# A Nanobody on a Bacterial Ig Domain: Substitutions at the Interface

The target is a bacterial Ig domain-containing protein, and the sequence shown may be one domain of it. The binder is a nanobody of 113 residues. All structures and all changes in binding described here are computed predictions; none has been measured.

Target sequence: MARFPTLGPGDKVRDKHLPDRLTEESLDSSYAPVSRAAKNPDEIAVGAITRSANGAATGFSVVWDDGATGVFVGTESTTTPGAIDSYTVTHVLGGVTTTYTQPALTRNASGAVTARPAMTVS

Starting design: DVQLVESGGGLVQPGGSLRLSCAASESIVSTYNMAWYRQGPGEQRELVAVITIGDTTFYADSVKGRFTISRDNAKNMVYLLMSNLRPEDTAVYYCNRFRREPWGQGTQVTVSS

Predicted complex (target, then binder):
Amino acid sequence: MARFPTLGPGDKVRDKHLPDRLTEESLDSSYAPVSRAAKNPDEIAVGAITRSANGAATGFSVVWDDGATGVFVGTESTTTPGAIDSYTVTHVLGGVTTTYTQPALTRNASGAVTARPAMTVS
Amino acid sequence: DVQLVESGGGLVQPGGSLRLSCAASESIVSTYNMAWYRQGPGEQRELVAVITIGDTTFYADSVKGRFTISRDNAKNMVYLLMSNLRPEDTAVYYCNRFRREPWGQGTQVTVSS
């Protein structure tokens, strides 16, 4: 399964995976998978990944479980080359586009993430 | 229970064509994104093609322009038309709902002179 393409599991900019995956039986899959997928867009990536010179994944297409399609666009950090500071991912279904935006992360001097602003929906 | 039966594999020369079929046991083809995956010897299973509920298609770069995914909702079938086959396309091919378990047995495609 494709992961957020900047770095693989265990790299320091990928802080953690969800440690306990909830089963479909315990959650309303229509809401939880869309919200979780927007926070982890690499899980739904399809096709080619556009990368910056530093290897940051700046673009790819996505397919959502409900059949929507979309595009991920990532903005590379100016202070931590190879890292993505912010992104949008779109959900297009029936001609209606919803945009999920991860506002820019806050990082310390070593490049480690110290805050993740709440995702916005438009 | 979802069951998936892949067929249509075989031995083919480089440059040849094959059409793979996938029969699903339930009416899942119209309600899920469907995909073909493949697994070569000693390799991890990789995504080959996706067709969404809305008939939008996506392909791995290695097969784009050569492979075509399609489906027939009335027959609950998914297809993979493979053209201009290369030795590196040799693999067991699986169909499934995109990102879902379980897996069928797959169908072997061998491209060899």

Residues are numbered sequentially along each chain, not by an antibody scheme.

In its modelled pose, the starting design lays all three of its variable loops (CDRs) on the target. In CDR1, the binder's Asn33 packs against the target's Val63 and hydrogen-bonds to the backbone of Trp64. In CDR2, Phe58 covers the target's Val46, Ser61, Val63 and Thr69, while Thr52 touches Val63, Ile53 rests on Asp66 and Gly67, and Thr56 meets Thr69. Just beyond that loop, the framework residue Asp61 packs on Ala48. In CDR3, Phe98 sits on Val46 and Val63, Arg99 forms a salt bridge with Glu43 and hydrogen-bonds to its backbone, and Arg100 pairs with Asp65. The surface is thus a greasy patch centred on Val46 and Val63, with acidic residues to one side.

Each trial alters the parent sequence, meaning the best design at that point. A variant predicted to bind better becomes the new parent; otherwise the parent stands.

## Trial 1: Phenylalanine 98 to methionine

The substitution is phenylalanine 98 to methionine, in CDR3. In the parent sequence, Phe98 packs on the target's Val46 and Val63.

With methionine at 98, the binder is predicted to bind the target much less tightly, and the parent sequence stands. The model finds no dependable placement for the variant, so no new contacts can be read. Methionine is also hydrophobic, which suggests that the flat aromatic ring, and not greasiness alone, matters here.

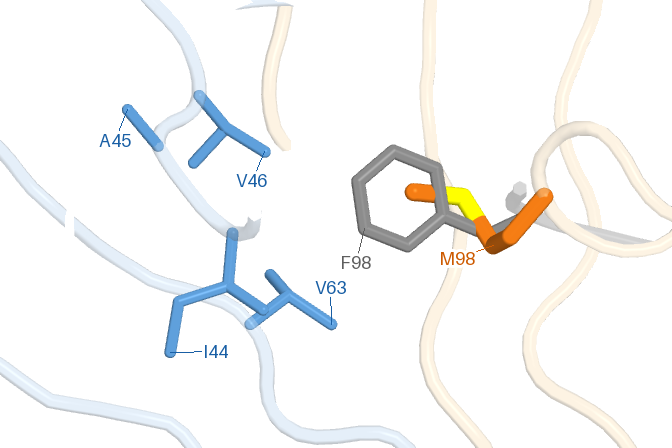
Phenylalanine 98 to methionine, with the old side chain in gray, the new one in orange and target residues, including Val46 and Val63, in blue; the variant is laid onto the earlier design's pose. Throughout, dashed lines are the polar contacts of just the one model drawn; some don't hold up in repeat predictions, and the text doesn't count them.

## Trial 2: Phenylalanine 58 to serine, with arginine 99 to lysine

Two substitutions are made together: phenylalanine 58 to serine in CDR2, and arginine 99 to lysine in CDR3. Phe58 spans the target's Val46, Ser61, Val63 and Thr69. Arg99 forms a salt bridge with Glu43, packs against it and hydrogen-bonds to its backbone.

With this pair, binding is predicted to come out far weaker than for the parent sequence, which is kept. The interface cannot be placed reliably. Serine is small and polar, so the loss of a large hydrophobic surface at 58 probably contributes. Lysine keeps the positive charge at 99, but the trial cannot show how much each change costs.

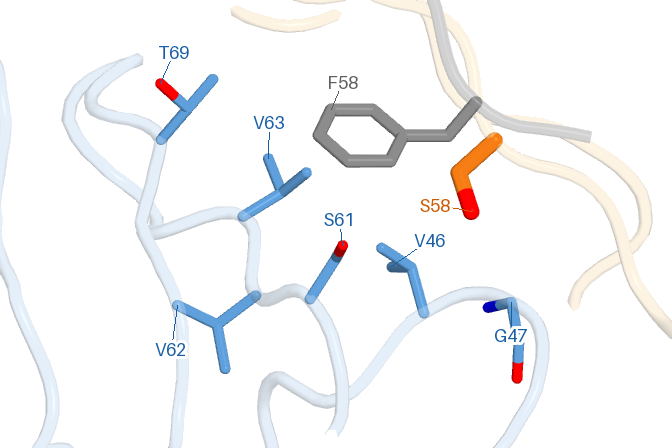
Phenylalanine 58 to serine, shown with target residues Val46, Ser61, Val63 and Thr69.

## Trial 3: Arginine 99 to methionine

The substitution is arginine 99 to methionine, in CDR3. Here Arg99 stands alone as the altered residue, with its salt bridge and backbone hydrogen bond to the target's Glu43.

What methionine at 99 produces, where the target is concerned, is much weaker predicted binding. The parent sequence is retained. The variant has no trustworthy pose, but the chemistry offers a likely reason: methionine has no charge with which to answer Glu43.

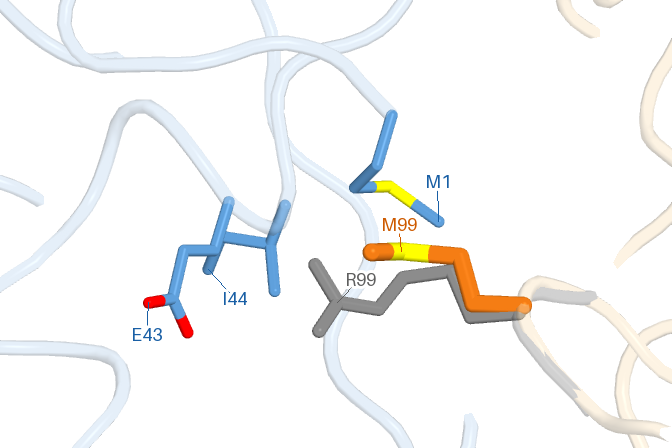
Arginine 99 to methionine, laid onto the earlier design's pose, near target residues Glu43 and Ile44.

## Trial 4: Asparagine 33 to tyrosine

The substitution is asparagine 33 to tyrosine, in CDR1. Asn33 packs on the target's Val63, and its side chain hydrogen-bonds to the backbone of Trp64.

Predicted binding to the target, given tyrosine at 33, drops sharply, and the parent sequence remains in place. No contacts can be assigned to Tyr33 with confidence. Tyrosine is much larger than asparagine, so a plausible inference is that this position has too little room for it.

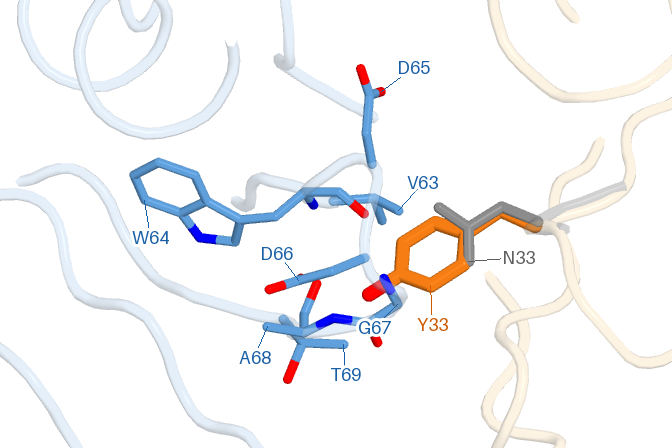
Asparagine 33 to tyrosine, laid onto the earlier design's pose, with target residues Val63, Trp64 and Gly67 among those drawn.

## Trial 5: Phenylalanine 58 to leucine

The substitution is phenylalanine 58 to leucine, in CDR2. Phe58 still covers the target's Val46, Ser61, Val63 and Thr69.

Predicted binding of the target by this binder deteriorates after the change to leucine, though the loss is plain and not large. The parent sequence is unchanged. The model again gives no reliable view of the new contacts. Leucine is hydrophobic but smaller and not aromatic, so it may fill the patch only in part.

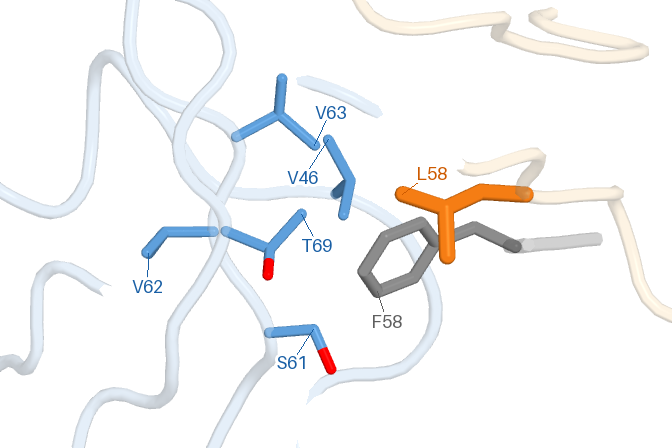
Phenylalanine 58 to leucine, shown with target residues Val46, Ser61, Val63 and Thr69.

## Trial 6: Tyrosine 32 to histidine, with tyrosine 59 to proline

Two substitutions are made together: tyrosine 32 to histidine in CDR1, and tyrosine 59 to proline in CDR2. Tyr32 has no lasting contact with the target, and Tyr59 only grazes Gly47.

With both changes, the binder is predicted to bind the target more tightly. His32 and Pro59 are carried forward in a new parent sequence. Neither makes a notable contact of its own: His32 still has none, and Pro59 merely grazes Gly47. The pose shifts, however, and the binder's Val50 now packs on the target's Val63. That added hydrophobic contact may help, but the credit cannot be divided between the two substitutions.

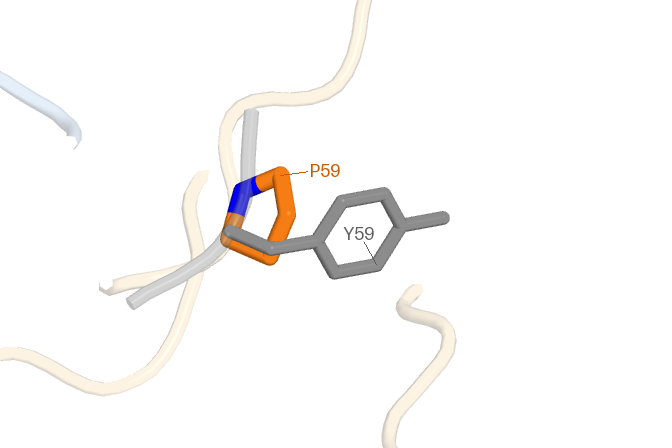
Tyrosine 59 to proline, where no target residue is close enough to be drawn.

## Trial 7: Threonine 52 to serine

The substitution is threonine 52 to serine, in CDR2. Thr52 packs on the target's Val63, close to the centre of the greasy patch.

With serine at 52, binding is predicted to come out stronger than for the parent sequence, and Ser52 is carried forward. The new side chain still packs on Val63. The pose shifts again, and Val50 gives up its contact with that same residue. The listed contacts therefore do not explain the gain; at most, they show that the smaller side chain is compatible with this spot.

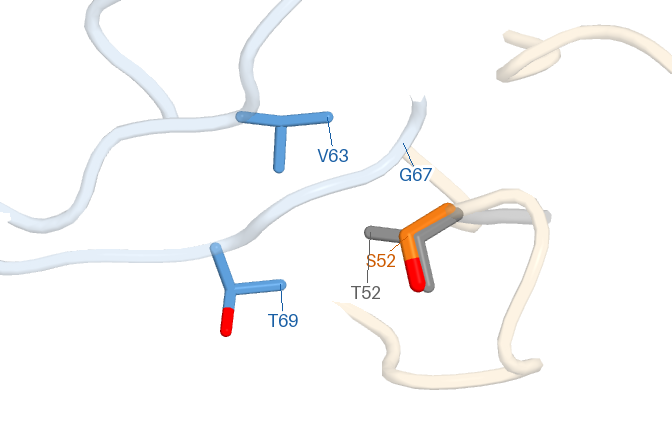
Threonine 52 to serine, with the old binder laid onto the new pose, near target residues Val63, Gly67 and Thr69.

## Trial 8: Isoleucine 53 to threonine

The substitution is isoleucine 53 to threonine, in CDR2. In the current parent sequence, Ile53 packs on the target's Gly67.

What threonine at 53 produces, where the target is concerned, is much weaker predicted binding, so Ile53 stays. The pose moves, and Thr53 is left with only a faint touch on Gly67. Threonine is smaller and more polar than isoleucine, and the loss of hydrophobic packing is the likely reason.

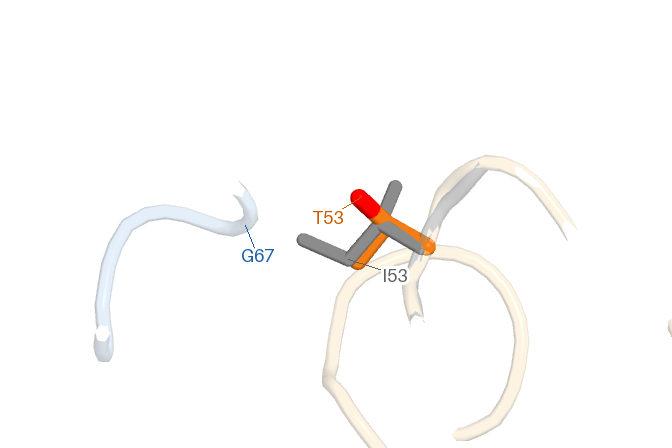
Isoleucine 53 to threonine, with the old binder laid onto the new pose, beside target residue Gly67.

## Trial 9: Asparagine 33 to isoleucine, with phenylalanine 98 to tyrosine

Two substitutions are made together: asparagine 33 to isoleucine in CDR1, and phenylalanine 98 to tyrosine in CDR3. Asn33 keeps its packing on Val63 and its hydrogen bond to the backbone of Trp64. Phe98 now packs on the target's Ile44 as well as on Val46 and Val63.

Predicted binding to the target, given this pair, falls steeply, and the parent sequence is kept. Neither new side chain has a dependable position. Isoleucine cannot make asparagine's side-chain hydrogen bond, while tyrosine brings a polar hydroxyl to a greasy site. Either could be harmful, and the trial does not separate them.

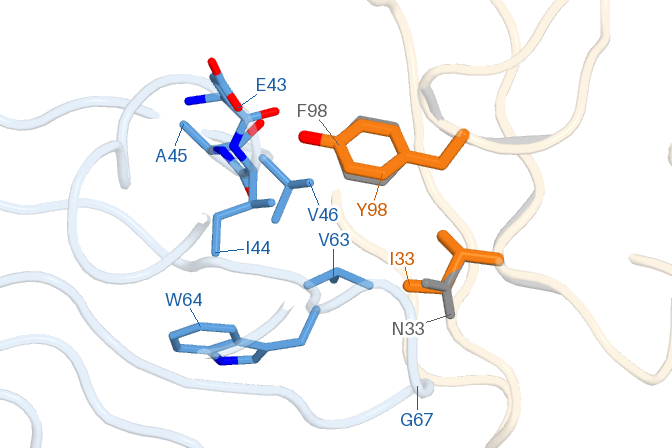
Asparagine 33 to isoleucine and phenylalanine 98 to tyrosine, laid onto the earlier design's pose, with target residues Ile44, Val46, Val63 and Trp64 among those drawn.

## Trial 10: Valine 50 to histidine

The substitution is valine 50 to histidine, at the start of CDR2. Val50 packs on the target's Val46.

Predicted binding of the target by this binder deteriorates markedly after the change to histidine, and Val50 is retained. The model does not settle on a pose that would reveal what His50 touches. Histidine is bulkier and more polar than valine, which probably suits it poorly to a place facing another valine.

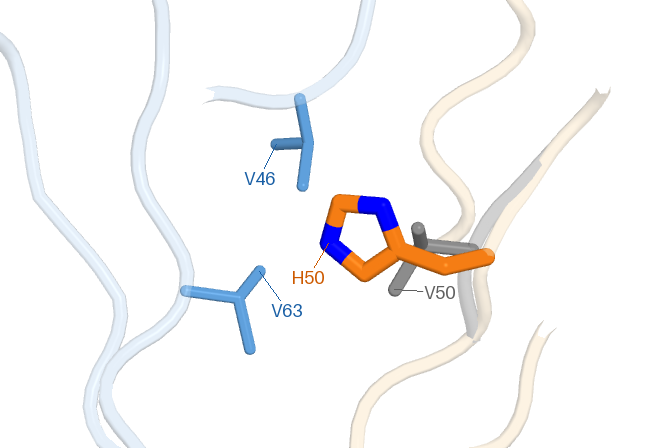
Valine 50 to histidine, laid onto the earlier design's pose, near target residues Val46 and Val63.

## Trial 11: Phenylalanine 58 to threonine

The substitution is phenylalanine 58 to threonine, in CDR2. Phe58 retains its broad contact with the target's Val46, Ser61, Val63 and Thr69.

With threonine at 58, the binder is predicted to bind the target much less tightly, and the parent sequence stands. Its contacts cannot be read with confidence. Threonine is both smaller and more polar than phenylalanine, so it probably leaves much of the hydrophobic patch uncovered. Leucine, which stays greasy, brings a less severe predicted loss at the same position.

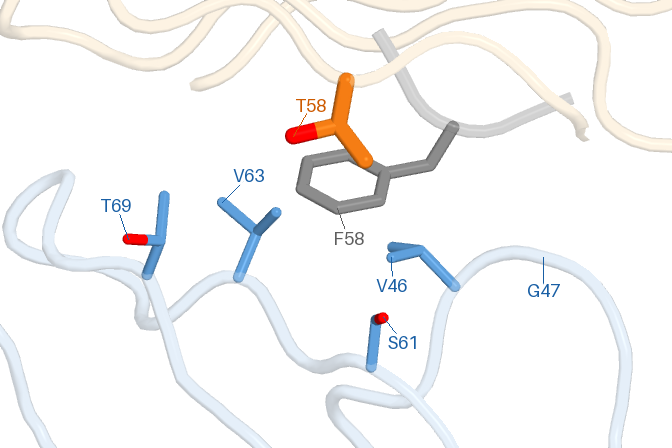
Phenylalanine 58 to threonine, shown with target residues Val46, Ser61, Val63 and Thr69.

## Trial 12: Proline 59 to alanine

The substitution is proline 59 to alanine, at the end of CDR2. Pro59 makes only glancing contact with the target's Gly47 and Ala48.

With alanine at 59, binding is predicted to come out weaker than for the parent sequence, and Pro59 is kept. Ala59 grazes the same two residues, although the pose shifts. Direct contact therefore does not account for the loss. Proline's rigidity may help to hold the loop in shape, but that remains an inference.

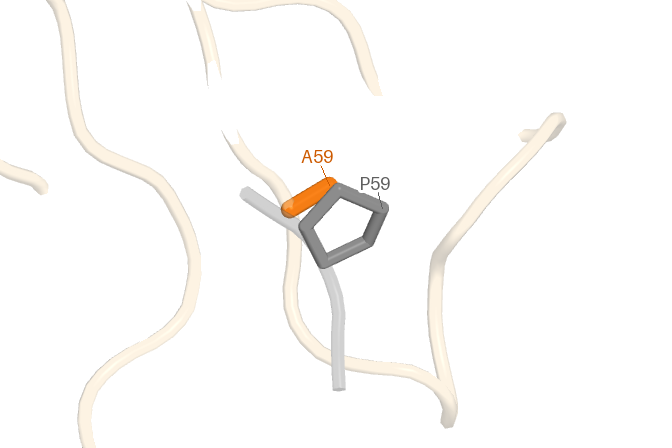
Proline 59 to alanine, where no target residue is close enough to be drawn.

## Trial 13: Phenylalanine 58 to valine, with arginine 99 to glutamine

Two substitutions are made together: phenylalanine 58 to valine in CDR2, and arginine 99 to glutamine in CDR3. Phe58 covers its usual four target residues. Arg99 now forms salt bridges with both Glu43 and Asp65, hydrogen-bonds to the backbone of Glu43 and packs on Ile44.

What this pair produces, where the target is concerned, is far weaker predicted binding, and the parent sequence remains. No reliable pose emerges. Valine offers less surface than phenylalanine, and glutamine is polar but uncharged, so both changes may contribute in unknown shares.

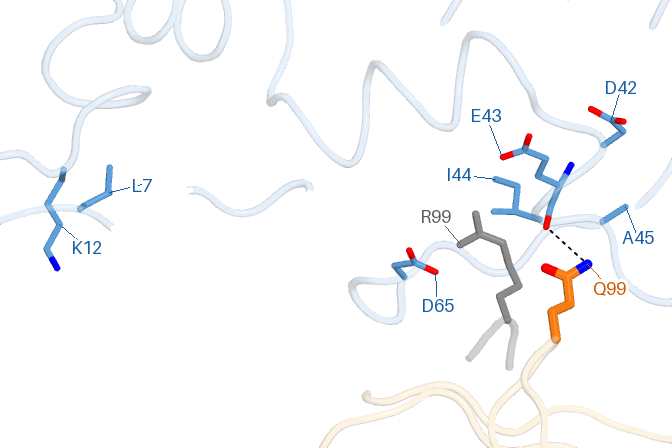
Arginine 99 to glutamine, with target residues Glu43, Ile44 and Asp65 among those drawn.

## Trial 14: Arginine 99 to phenylalanine, with arginine 100 to methionine

Two neighbouring substitutions are made in CDR3: arginine 99 to phenylalanine, and arginine 100 to methionine. Arg99 is paired with the target's Glu43 and Asp65, and Arg100 forms a salt bridge with Asp65 as well.

Predicted binding to the target, given both changes, drops by a large margin, and the two arginines stay. The new side chains cannot be placed with any certainty. Together the substitutions remove two positive charges facing acidic residues, which is the probable reason; the part played by Arg100 alone is not isolated.

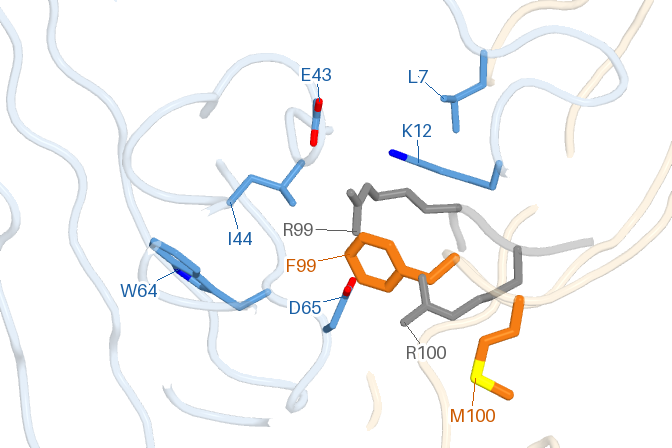
Arginine 99 to phenylalanine and arginine 100 to methionine, laid onto the earlier design's pose, with target residues Glu43, Ile44 and Asp65 among those drawn.

## Trial 15: Serine 52 to valine, with arginine 99 to threonine

Two substitutions are made together: serine 52 to valine in CDR2, and arginine 99 to threonine in CDR3. Ser52 packs on the target's Val63, while Arg99 holds its salt bridges to Glu43 and Asp65 and its packing on Ile44.

Predicted binding of the target by this binder deteriorates greatly after this pair of changes, and the parent sequence is kept. The variant's interface is unresolved. Threonine is short and uncharged, so the loss of charge pairing at 99 is a likely contributor. What valine does at 52 cannot be told from this result.

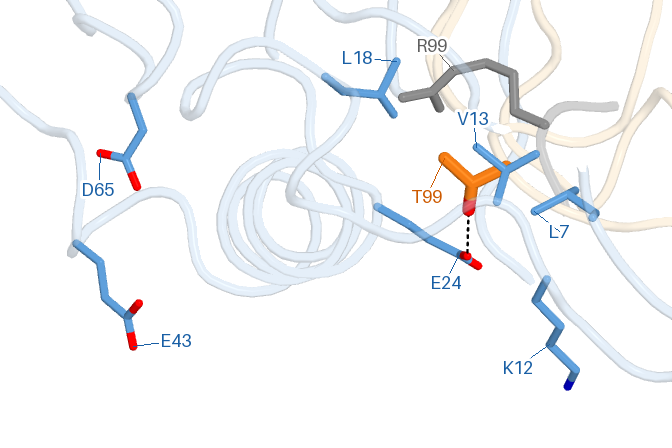
Arginine 99 to threonine, with target residues Lys12, Glu43 and Asp65 among those drawn.

## Trial 16: Glutamate 101 to alanine

The substitution is glutamate 101 to alanine, in CDR3. Glu101 has no lasting contact with the target.

With alanine at 101, the binder is predicted to bind the target more tightly, and Ala101 is carried forward. It comes only faintly into touch with the target's Leu22. The pose shifts, and the binder's Asp61 gains a hydrogen bond to the backbone of Ile49. This new bond may account for part of the gain, as may the removal of a charge that had no partner.

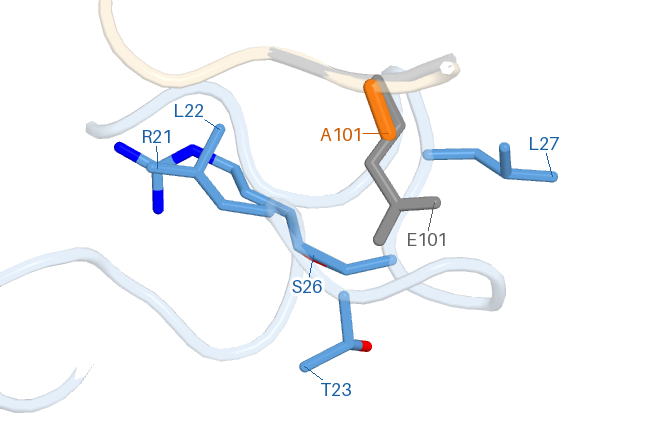
Glutamate 101 to alanine, with the old binder laid onto the new pose, and target residues Arg21 and Leu22 among those drawn.

## Trial 17: Asparagine 33 to histidine

The substitution is asparagine 33 to histidine, in CDR1. Asn33 still packs on the target's Val63 and hydrogen-bonds to the backbone of Trp64.

With histidine at 33, binding is predicted to come out far weaker than for the parent sequence, which keeps its asparagine. His33 has no dependable pose. Histidine is polar, as asparagine is, but larger, so size is again a plausible obstacle.

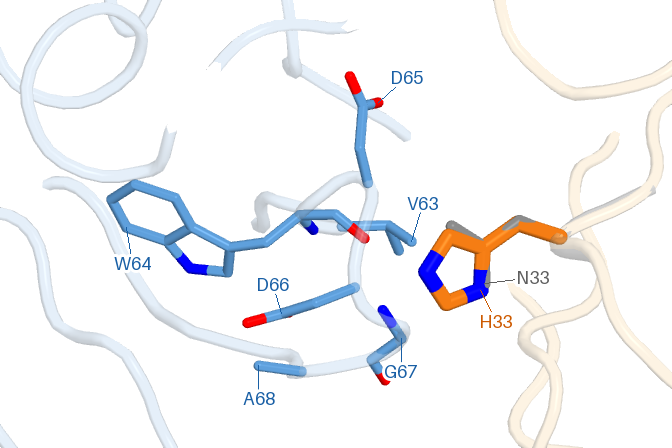
Asparagine 33 to histidine, laid onto the earlier design's pose, with target residues Val63, Trp64 and Gly67 among those drawn.

## The final design

The overall best is the parent sequence left by trial 16. It differs from the starting design by His32, Ser52, Pro59 and Ala101, and is predicted to bind far more tightly than that design.

Final design: DVQLVESGGGLVQPGGSLRLSCAASESIVSTHNMAWYRQGPGEQRELVAVISIGDTTFPADSVKGRFTISRDNAKNMVYLLMSNLRPEDTAVYYCNRFRRAPWGQGTQVTVSS

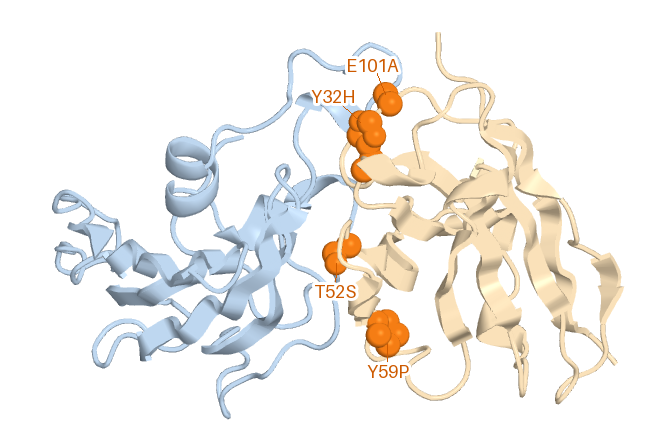
The whole final complex, with the target in pale blue, the binder in pale orange and the side chains that differ from the start as orange spheres.

## What this target wants from a binder

The predictions favor a binder that covers the target's hydrophobic patch and answers the acidic residues beside it. Position 58 calls for a large aromatic side chain over Val46, Ser61, Val63 and Thr69: leucine is predicted to cost binding, and threonine to cost more. Position 98 also favors phenylalanine. Methionine alone fares badly there, while tyrosine was tried only alongside a change at 33. Smaller hydrophobic residues suit the neighbouring sites, with valine at 50 against Val46 and isoleucine at 53 against Gly67; histidine and threonine, respectively, are poor replacements.

Position 33 favors asparagine, compact and able to hydrogen-bond to the backbone of Trp64. The bulkier tyrosine and histidine are each predicted to be highly unfavorable. Position 99 favors arginine, which faces Glu43 and Asp65. Losing its charge to methionine is predicted to be costly, and the other replacements, lysine included, failed only in company with a second change. Arginine 100 probably helps through Asp65, though it was never varied alone.

Residues with little direct contact matter too. Serine is preferred to threonine at 52, proline to alanine at 59, and alanine to glutamate at 101, while the separate effect of histidine at 32 is unknown. The predictions thus advise against shrinking or polarizing the side chains on the greasy patch, crowding position 33, or removing the positive charge at 99. They also suggest that positions at the edge of the interface are worth varying, even where the contacts do not explain the gain.